The target is a DNA primase/nucleoside triphosphatase C-terminal domain-containing protein from an unclassified Arthrobacter.

Target sequence: MNSPQIRLFLRDCIVRDETTDDALDLDAAYGLYVSWCVLNRKIPVPDHTFRTALHLEGIRPRKQGRTHILPGLRMTGPAATDYILNSSPNWAEGDPIDGQPFAPAAG

Starting minibinder sequence: DELREFMKAVGPENGEFYDELRASDDPEGQEILRQLEAAFAEAKAEGMSPASERGMERFIRLFRRQWLAYLAAQ

Computed backbone of the complex, before any changes:
């Protein structure tokens, strides 16, 4: 049912790059998918359905510690830019993540 | 209203965002509300897992940002 939508997301936002050890965190992939949905006026499927669709496309998460990763994948495109700007780590200082804060001296 | 309460739990500004969309006659605001309600309904149908909650939180925050940019451009 939702494979065509997920295929479009993958086409637009995901690059396979096995020349590095880079991997995309599974939670980050879902967040990126949500950003893509906003930009493309699509209703996002829930996380469980999204993970199933990834498996159907041949993308299988690997457990790394307490998280799951997607080896050899990187994010790209306008949705990735939007996701990065809205998900920048700001955990310690209380600054909002949807701005463009100056980098603190400690970070 | 379950969506409103969820949005307030994400942050008090999002409860105000919901109320503003609900009261607005602007077609853009009504479309955003429709999409928020549809996404929330799908997440609830799957049991609102922690990952789906985080996805819904992102969806709300992104639409609030989009709405504010839209208003600034009017």
């Amino acid at each position: 049912m939702n494979s065509p939508q997920i295929r479009l997301f993958l086409r637009d936002c995901i690059v396979r790059d096995e020349t590095t050890d880079d991997a995309l965190d599974l939670d980050a992939a879902y967040g990126l998918y949500v950003s893509w949905c906003v930009l493309n006026r699509k209703i996002p499927v829930p996380d469980h359905t999204f993970r199933t669709a990834l498996h159907l496309e041949g993308i299988r998460p690997r457990k790394q510690g307490r998280t799951h990763i997607l080896p050899g994948l990187r994010m790209t495109g306008p949705a990735a830019t939007d996701y990065i700007l809205n998900s920048s780590p700001n955990w310690a200082e209380g600054d909002p993540i949807d701005g463009q804060p100056f980098a603190p001296a400690a970070g | 209203d379950e969506l409103r309460e969820f949005m307030k739990a994400v942050g008090p500004e999002n409860g105000e965002f919901y109320d503003e969309l609900r009261a607005s006659d602007d077609p853009e605001g009504q479309e955003i509300l429709r999409q928020l309600e549809a996404a929330f309904a799908e997440a609830k149908a799957e049991g609102m897992s922690p990952a789906s909650e985080r996805g819904m939180e992102r969806f709300i925050r992104l639409f609030r940002r989009q709405w504010l940019a839209y208003l600034a451009a009017q």

All structures and binding outcomes described here are computational predictions, and none comes from an assay.

## Mutant 1

The starting design is the current lead. What does Gly55Ala, in its helix 4, do?

Prediction: Binding is predicted to stay about the same, so the mutation is not kept. Gly55 only grazes target Tyr30 and Val34, while alanine rests its methyl group against Tyr30, for no clear gain.

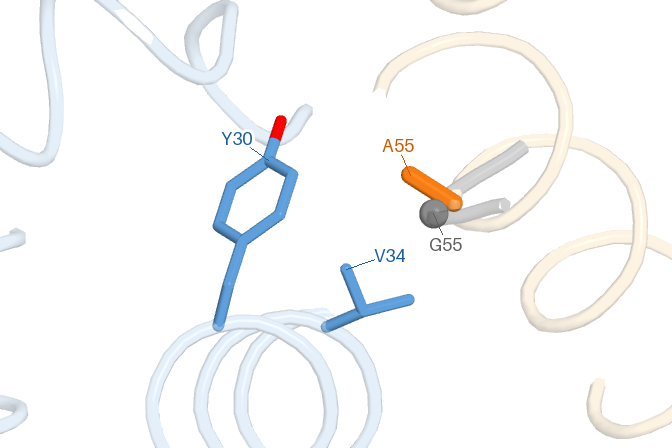
Gly55Ala beside target Tyr30 and Val34, with the old side chain gray, the new one orange and target residues blue. Only one of the repeated predictions is pictured each time, with dashes for its possible hydrogen bonds; a bond that most other predictions lack is treated as absent in the text.

## Mutant 2

How does Arg65His, farther along helix 4, affect binding?

Prediction: It is predicted to weaken binding greatly. Arg65 forms a salt bridge with target Asp82 and a hydrogen bond to Asn86, whereas the mutant cannot be placed reliably on the target. Histidine, shorter and mostly uncharged, probably cannot replace those interactions.

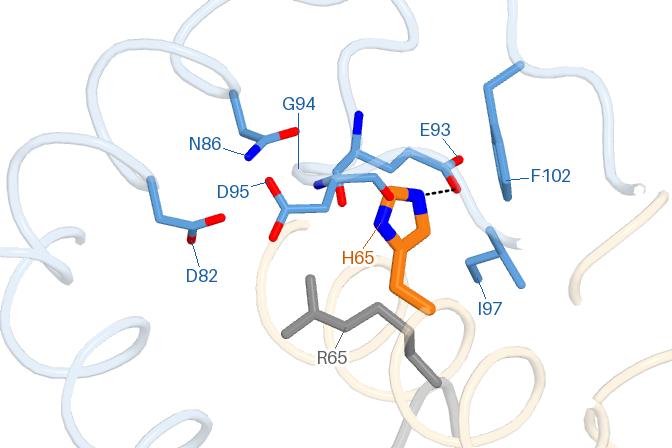
Arg65His, with target residues including Asp82 and Asn86.

## Mutant 3

What follows from Ser52Pro, near the start of helix 4?

Prediction: The mutation is predicted to be very harmful. Ser52 hydrogen-bonds to the backbone of target Asp47. The mutant's binding position is uncertain, but proline has neither a hydroxyl nor a backbone NH, so losing that bond is a plausible cause.

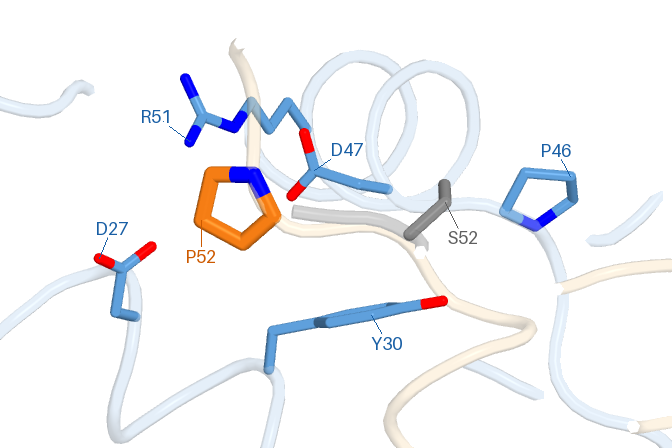
Ser52Pro overlaid on the earlier design's pose, near target Tyr30, Pro46 and Asp47.

## Mutant 4

What is the effect of Gln35Arg in helix 3?

Prediction: Weaker binding is predicted. Gln35 lies against target Arg41 and Ile43, and no dependable arrangement of the complex emerges with arginine. A longer, positive side chain may be unwelcome beside target Arg41 and Lys42.

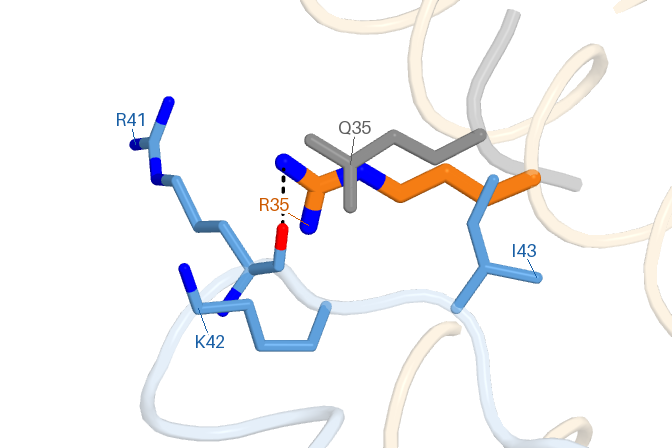
Gln35Arg beside target Arg41, Lys42 and Ile43.

## Mutant 5

How does the binder fare with Leu62Ser in helix 4?

Prediction: Binding is predicted to weaken sharply. Leu62 sits against target Ser35, Val38 and Asn86, while the mutant has no reliable docking position. Small, polar serine probably gives up the nonpolar packing that leucine supplies.

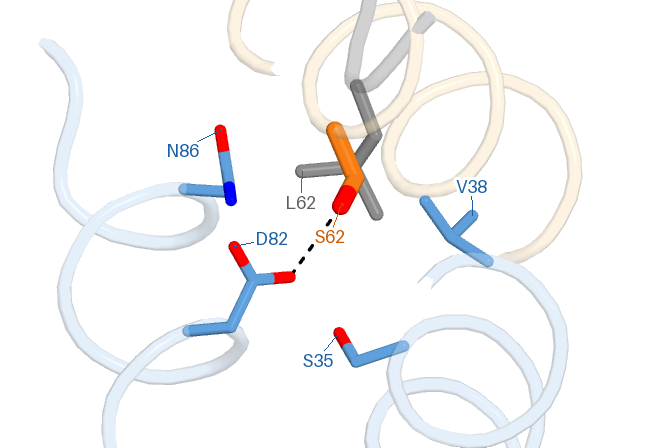
Leu62Ser with target Ser35, Val38, Asp82 and Asn86.

## Mutant 6

What does Glu42Ala do in helix 3?

Prediction: It is predicted to strengthen binding greatly, and this mutant becomes the current lead. Both side chains touch target Pro46, but new hydrogen bonds appear nearby, from binder Glu46 to the backbone of target Thr49 and from binder Ser49 to target Asp47. Replacing a long, charged side chain with a methyl group may let this region settle closer to the target.

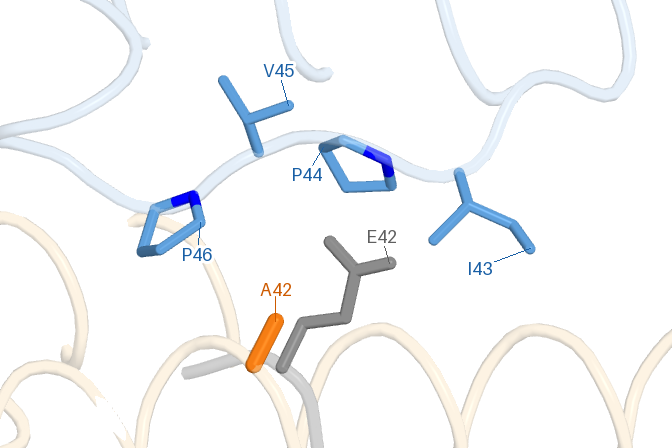
Glu42Ala beside target Ile43, Pro44, Val45 and Pro46.

## Mutant 7

With Ala42 in place, what comes of Phe63His in helix 4?

Prediction: The mutation is predicted to be very helpful, and it joins Glu42Ala in the current lead. Histidine offers a smaller, more polar ring, yet it leans on target Val38 just as phenylalanine does. The contacts do not explain the gain.

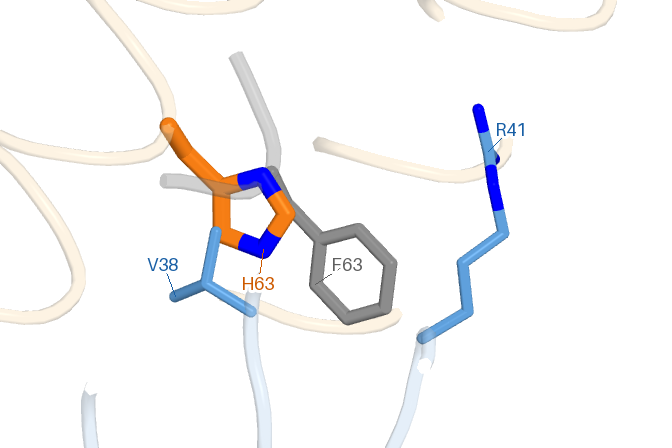
Phe63His with target Val38 and Arg41.

## Mutant 8

Does Asp19Glu, in helix 2, change binding?

Prediction: It is predicted to be harmless, with no benefit to carry forward. Neither acidic side chain makes lasting contact with the target, so the extra length probably matters little.

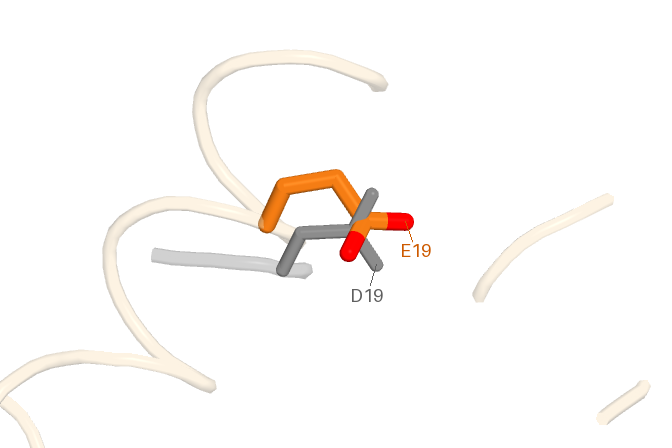
Asp19Glu, with no target residue near enough to draw.

## Mutant 9

What happens with Ala69Pro, late in helix 4?

Prediction: Predicted binding hardly moves, and the current lead stands. Neither residue touches the target consistently. Proline often disrupts helices, but a disturbance this near the chain's end may spare the interface.

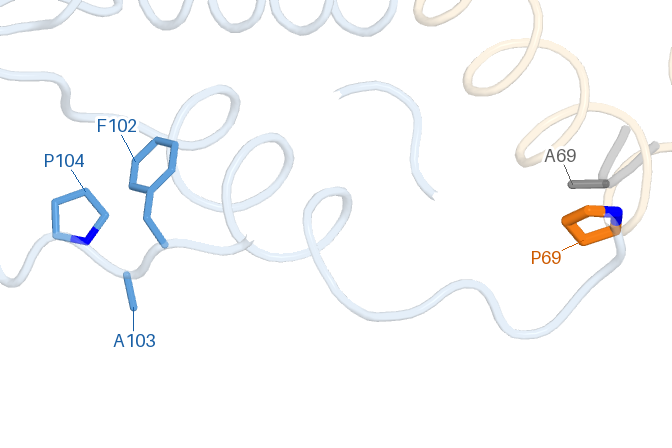
Ala69Pro with target Phe102, Ala103 and Pro104.

## Mutant 10

How does Ala42Ile, in helix 3, compare with the current lead?

Prediction: It is predicted to weaken binding substantially. Isoleucine still meets target Pro46, and binder Arg65 gains packing against target Asn86. However, the hydrogen bonds that arrived with Ala42, from binder Glu46 and Ser49, disappear. Since glutamate and isoleucine both fare worse than alanine, size seems to matter more than charge here.

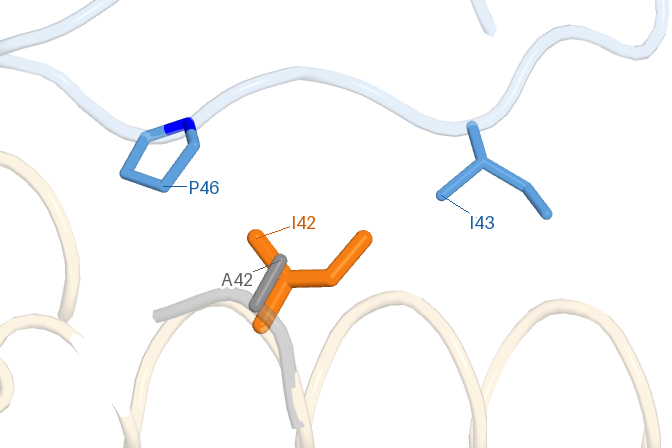
Ala42Ile beside target Ile43 and Pro46.

## Mutant 11

What does an aromatic ring do in helix 3, as in Ala39Phe?

Prediction: The mutation is predicted to be harmless but no improvement, so Ala39 stays. Both residues contact target Pro44, and the ring finds no additional partner.

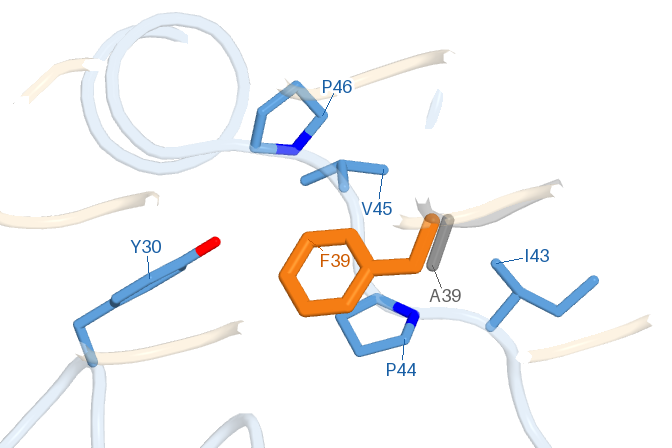
Ala39Phe with target residues including Tyr30 and Pro44.

## Mutant 12

How does binding respond to Ser52Thr in helix 4?

Prediction: Little change is predicted, and serine is retained. Threonine, which also carries a hydroxyl, preserves the hydrogen bond to the backbone of target Asp47. It adds contact with target Pro46 while binder Ser49 loses its bond to Asp47, changes that may offset each other.

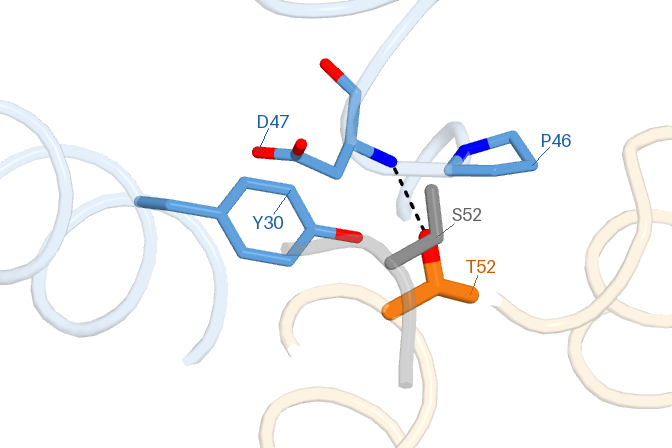
Ser52Thr beside target Tyr30, Pro46 and Asp47.

## Mutant 13

What is the outcome of Arg58Asn in helix 4?

Prediction: Much weaker binding is predicted. Arg58 stretches across target Gly31, Val34 and Tyr83 and hydrogen-bonds to Ser35 and Ser87. Asparagine only brushes Val34 and appears too short to bridge these two target helices. Added contact between binder Gln35 and target Arg41 does not compensate.

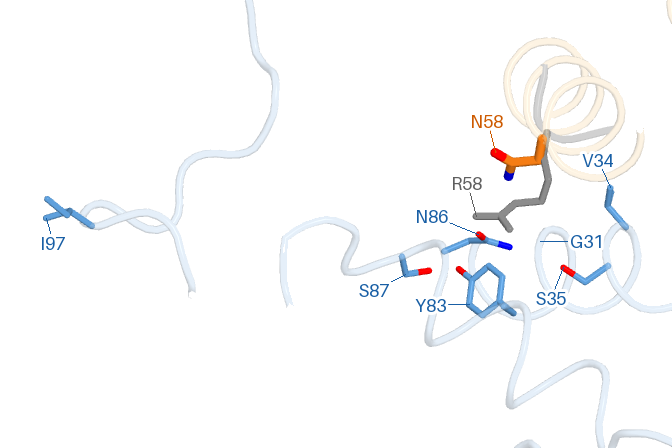
Arg58Asn among target residues including Gly31, Val34, Ser35, Tyr83 and Ser87.

## Mutant 14

What does Ser52Phe do in helix 4?

Prediction: It is predicted to be very harmful. Phenylalanine trades the bond to the target Asp47 backbone for packing against Pro46. Binder Ala39 and Ala42 lose touch with target Pro44 and Pro46, and binder Glu46 loses its bond to the target His48 backbone, although binder Gln35 gains contact with Arg41. The bulky ring may wedge part of helix 3 away.

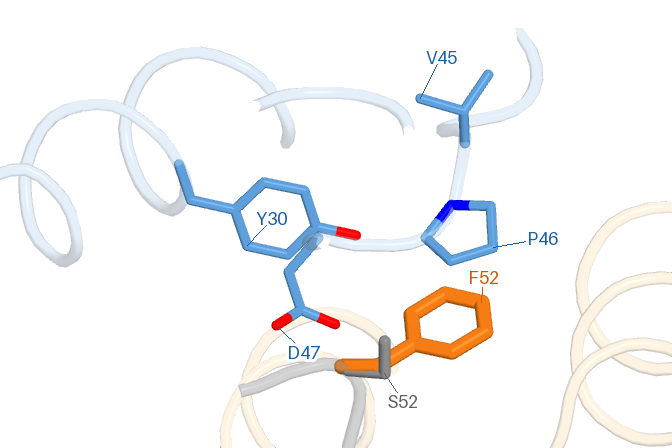
Ser52Phe with target Tyr30, Val45, Pro46 and Asp47.

## Mutant 15

How does Gln35Ile in helix 3 fare?

Prediction: The mutation is predicted to weaken binding greatly. In the current lead, Gln35 hydrogen-bonds to the backbone of target Arg41 and lies against Ile43, while isoleucine scarcely reaches either. Binder Glu46 also loses its hold on target His48, and binder Ser49 its bond to target Asp47. Together with Gln35Arg, this suggests a need for a neutral, polar side chain.

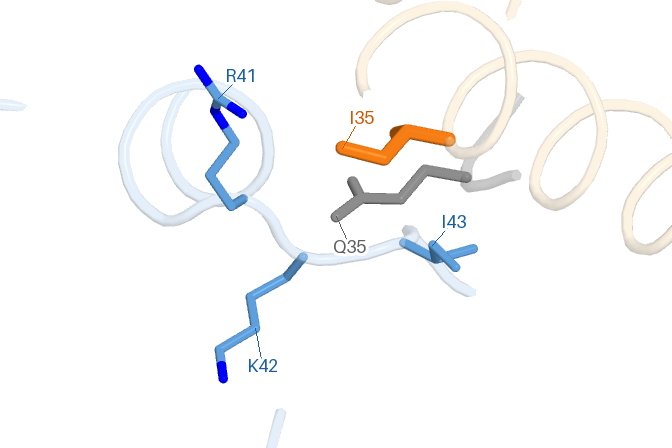
Gln35Ile beside target Arg41, Lys42 and Ile43.

## Mutant 16

What comes of enlarging a helix 4 ring with Phe59Trp?

Prediction: A large loss of binding is predicted. Phe59 nestles against target Val34, Val38 and Pro44, and tryptophan keeps these partners while adding Cys37 and Ile43. The contacts alone do not explain the loss, though the larger ring may crowd a site that phenylalanine already fills.

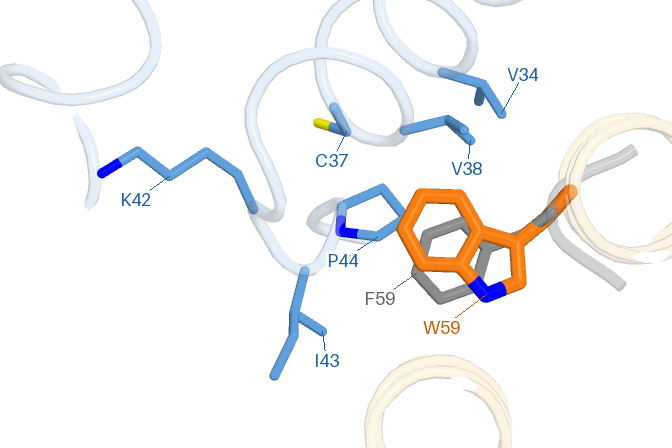
Phe59Trp with target residues including Val34, Cys37, Val38, Ile43 and Pro44.

## Mutant 17

What does Gly55Ala do in helix 4 now that the current lead carries Glu42Ala + Phe63His?

Prediction: It is again predicted to be harmless, and again is not adopted. Alanine turns glycine's glancing approach to target Tyr30 into packing. Binder Ala51 also meets Tyr30, and binder Arg58 bonds to the backbone of target Gly31, without a clear net benefit.

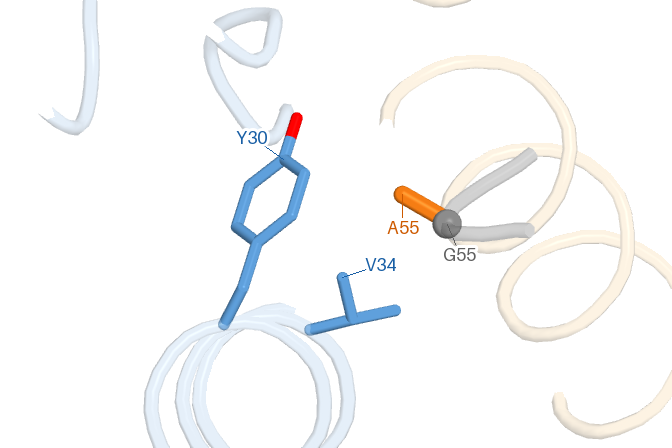
Gly55Ala beside target Tyr30 and Val34.

## Mutant 18

How does Ala39Tyr in helix 3 affect binding?

Prediction: Binding is predicted to remain much the same, leaving the current lead in place. Tyrosine keeps alanine's contact with target Pro44 and adds a hydrogen bond to Tyr30. That bond may do little more than replace bonds to water.

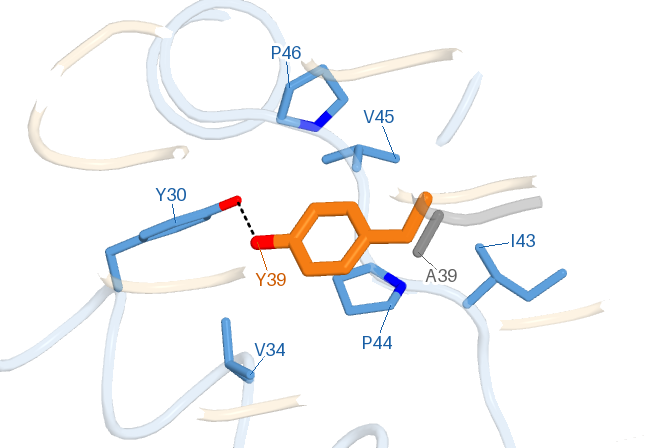
Ala39Tyr with target residues including Tyr30, Val34 and Pro44.

## Mutant 19

What does Ala39Leu do at the same position?

Prediction: It is predicted to be neutral and is not kept. Leucine rests on target Pro44, as alanine, phenylalanine and tyrosine do, suggesting a position that has room for bulk but does not reward it.

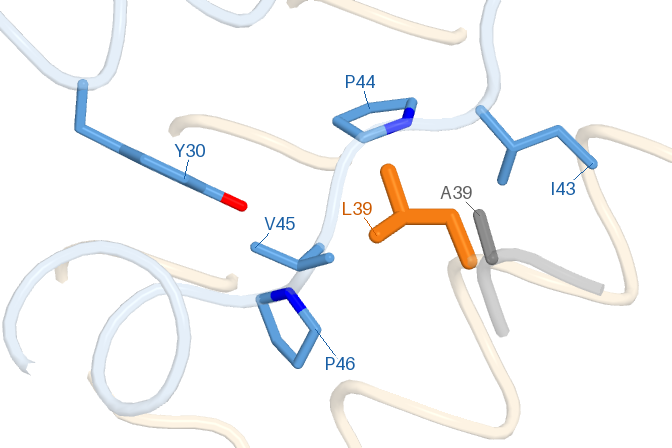
Ala39Leu with target residues including Tyr30, Ile43 and Pro44.

## The resulting design

The best design carries Glu42Ala + Phe63His and is predicted to bind far more strongly than the starting design, with a confidently modelled interface.

Final sequence: DELREFMKAVGPENGEFYDELRASDDPEGQEILRQLEAAFAAAKAEGMSPASERGMERFIRLHRRQWLAYLAAQ

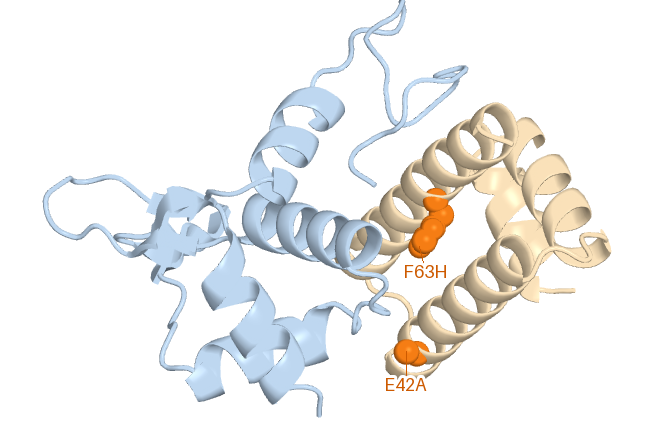
The whole final complex, with the target pale blue, the binder pale orange and the Glu42Ala + Phe63His side chains as orange spheres.

## What this target wants

The predictions favor an interface built on binder helices 3 and 4. In helix 4, they favor long arginines at 58, spanning two target helices, and at 65, pairing with target Asp82. Phe59 and Leu62 supply nonpolar packing around target Val38, and histidine is preferred to phenylalanine at 63 for reasons that remain unclear. Position 52 suits serine or threonine, which bond to the backbone of target Asp47.

In helix 3, they favor glutamine at 35, against target Arg41 and Ile43, and a small residue at 42, where alanine appears to let binder Glu46 and the loop residue Ser49 form their hydrogen bonds. Binder Glu28 and Arg54 make salt bridges to target Arg41 and Asp27, respectively, but no mutant tests their importance.

Binder positions 19, 39, 55 and 69 tolerate the mutations tried without benefit, even where contacts are added. The predictions argue against shortening Arg58 or Arg65, making Leu62 small and polar, replacing Gln35 with arginine or isoleucine, putting proline or a large ring at 52, and adding bulk at 42 or 59.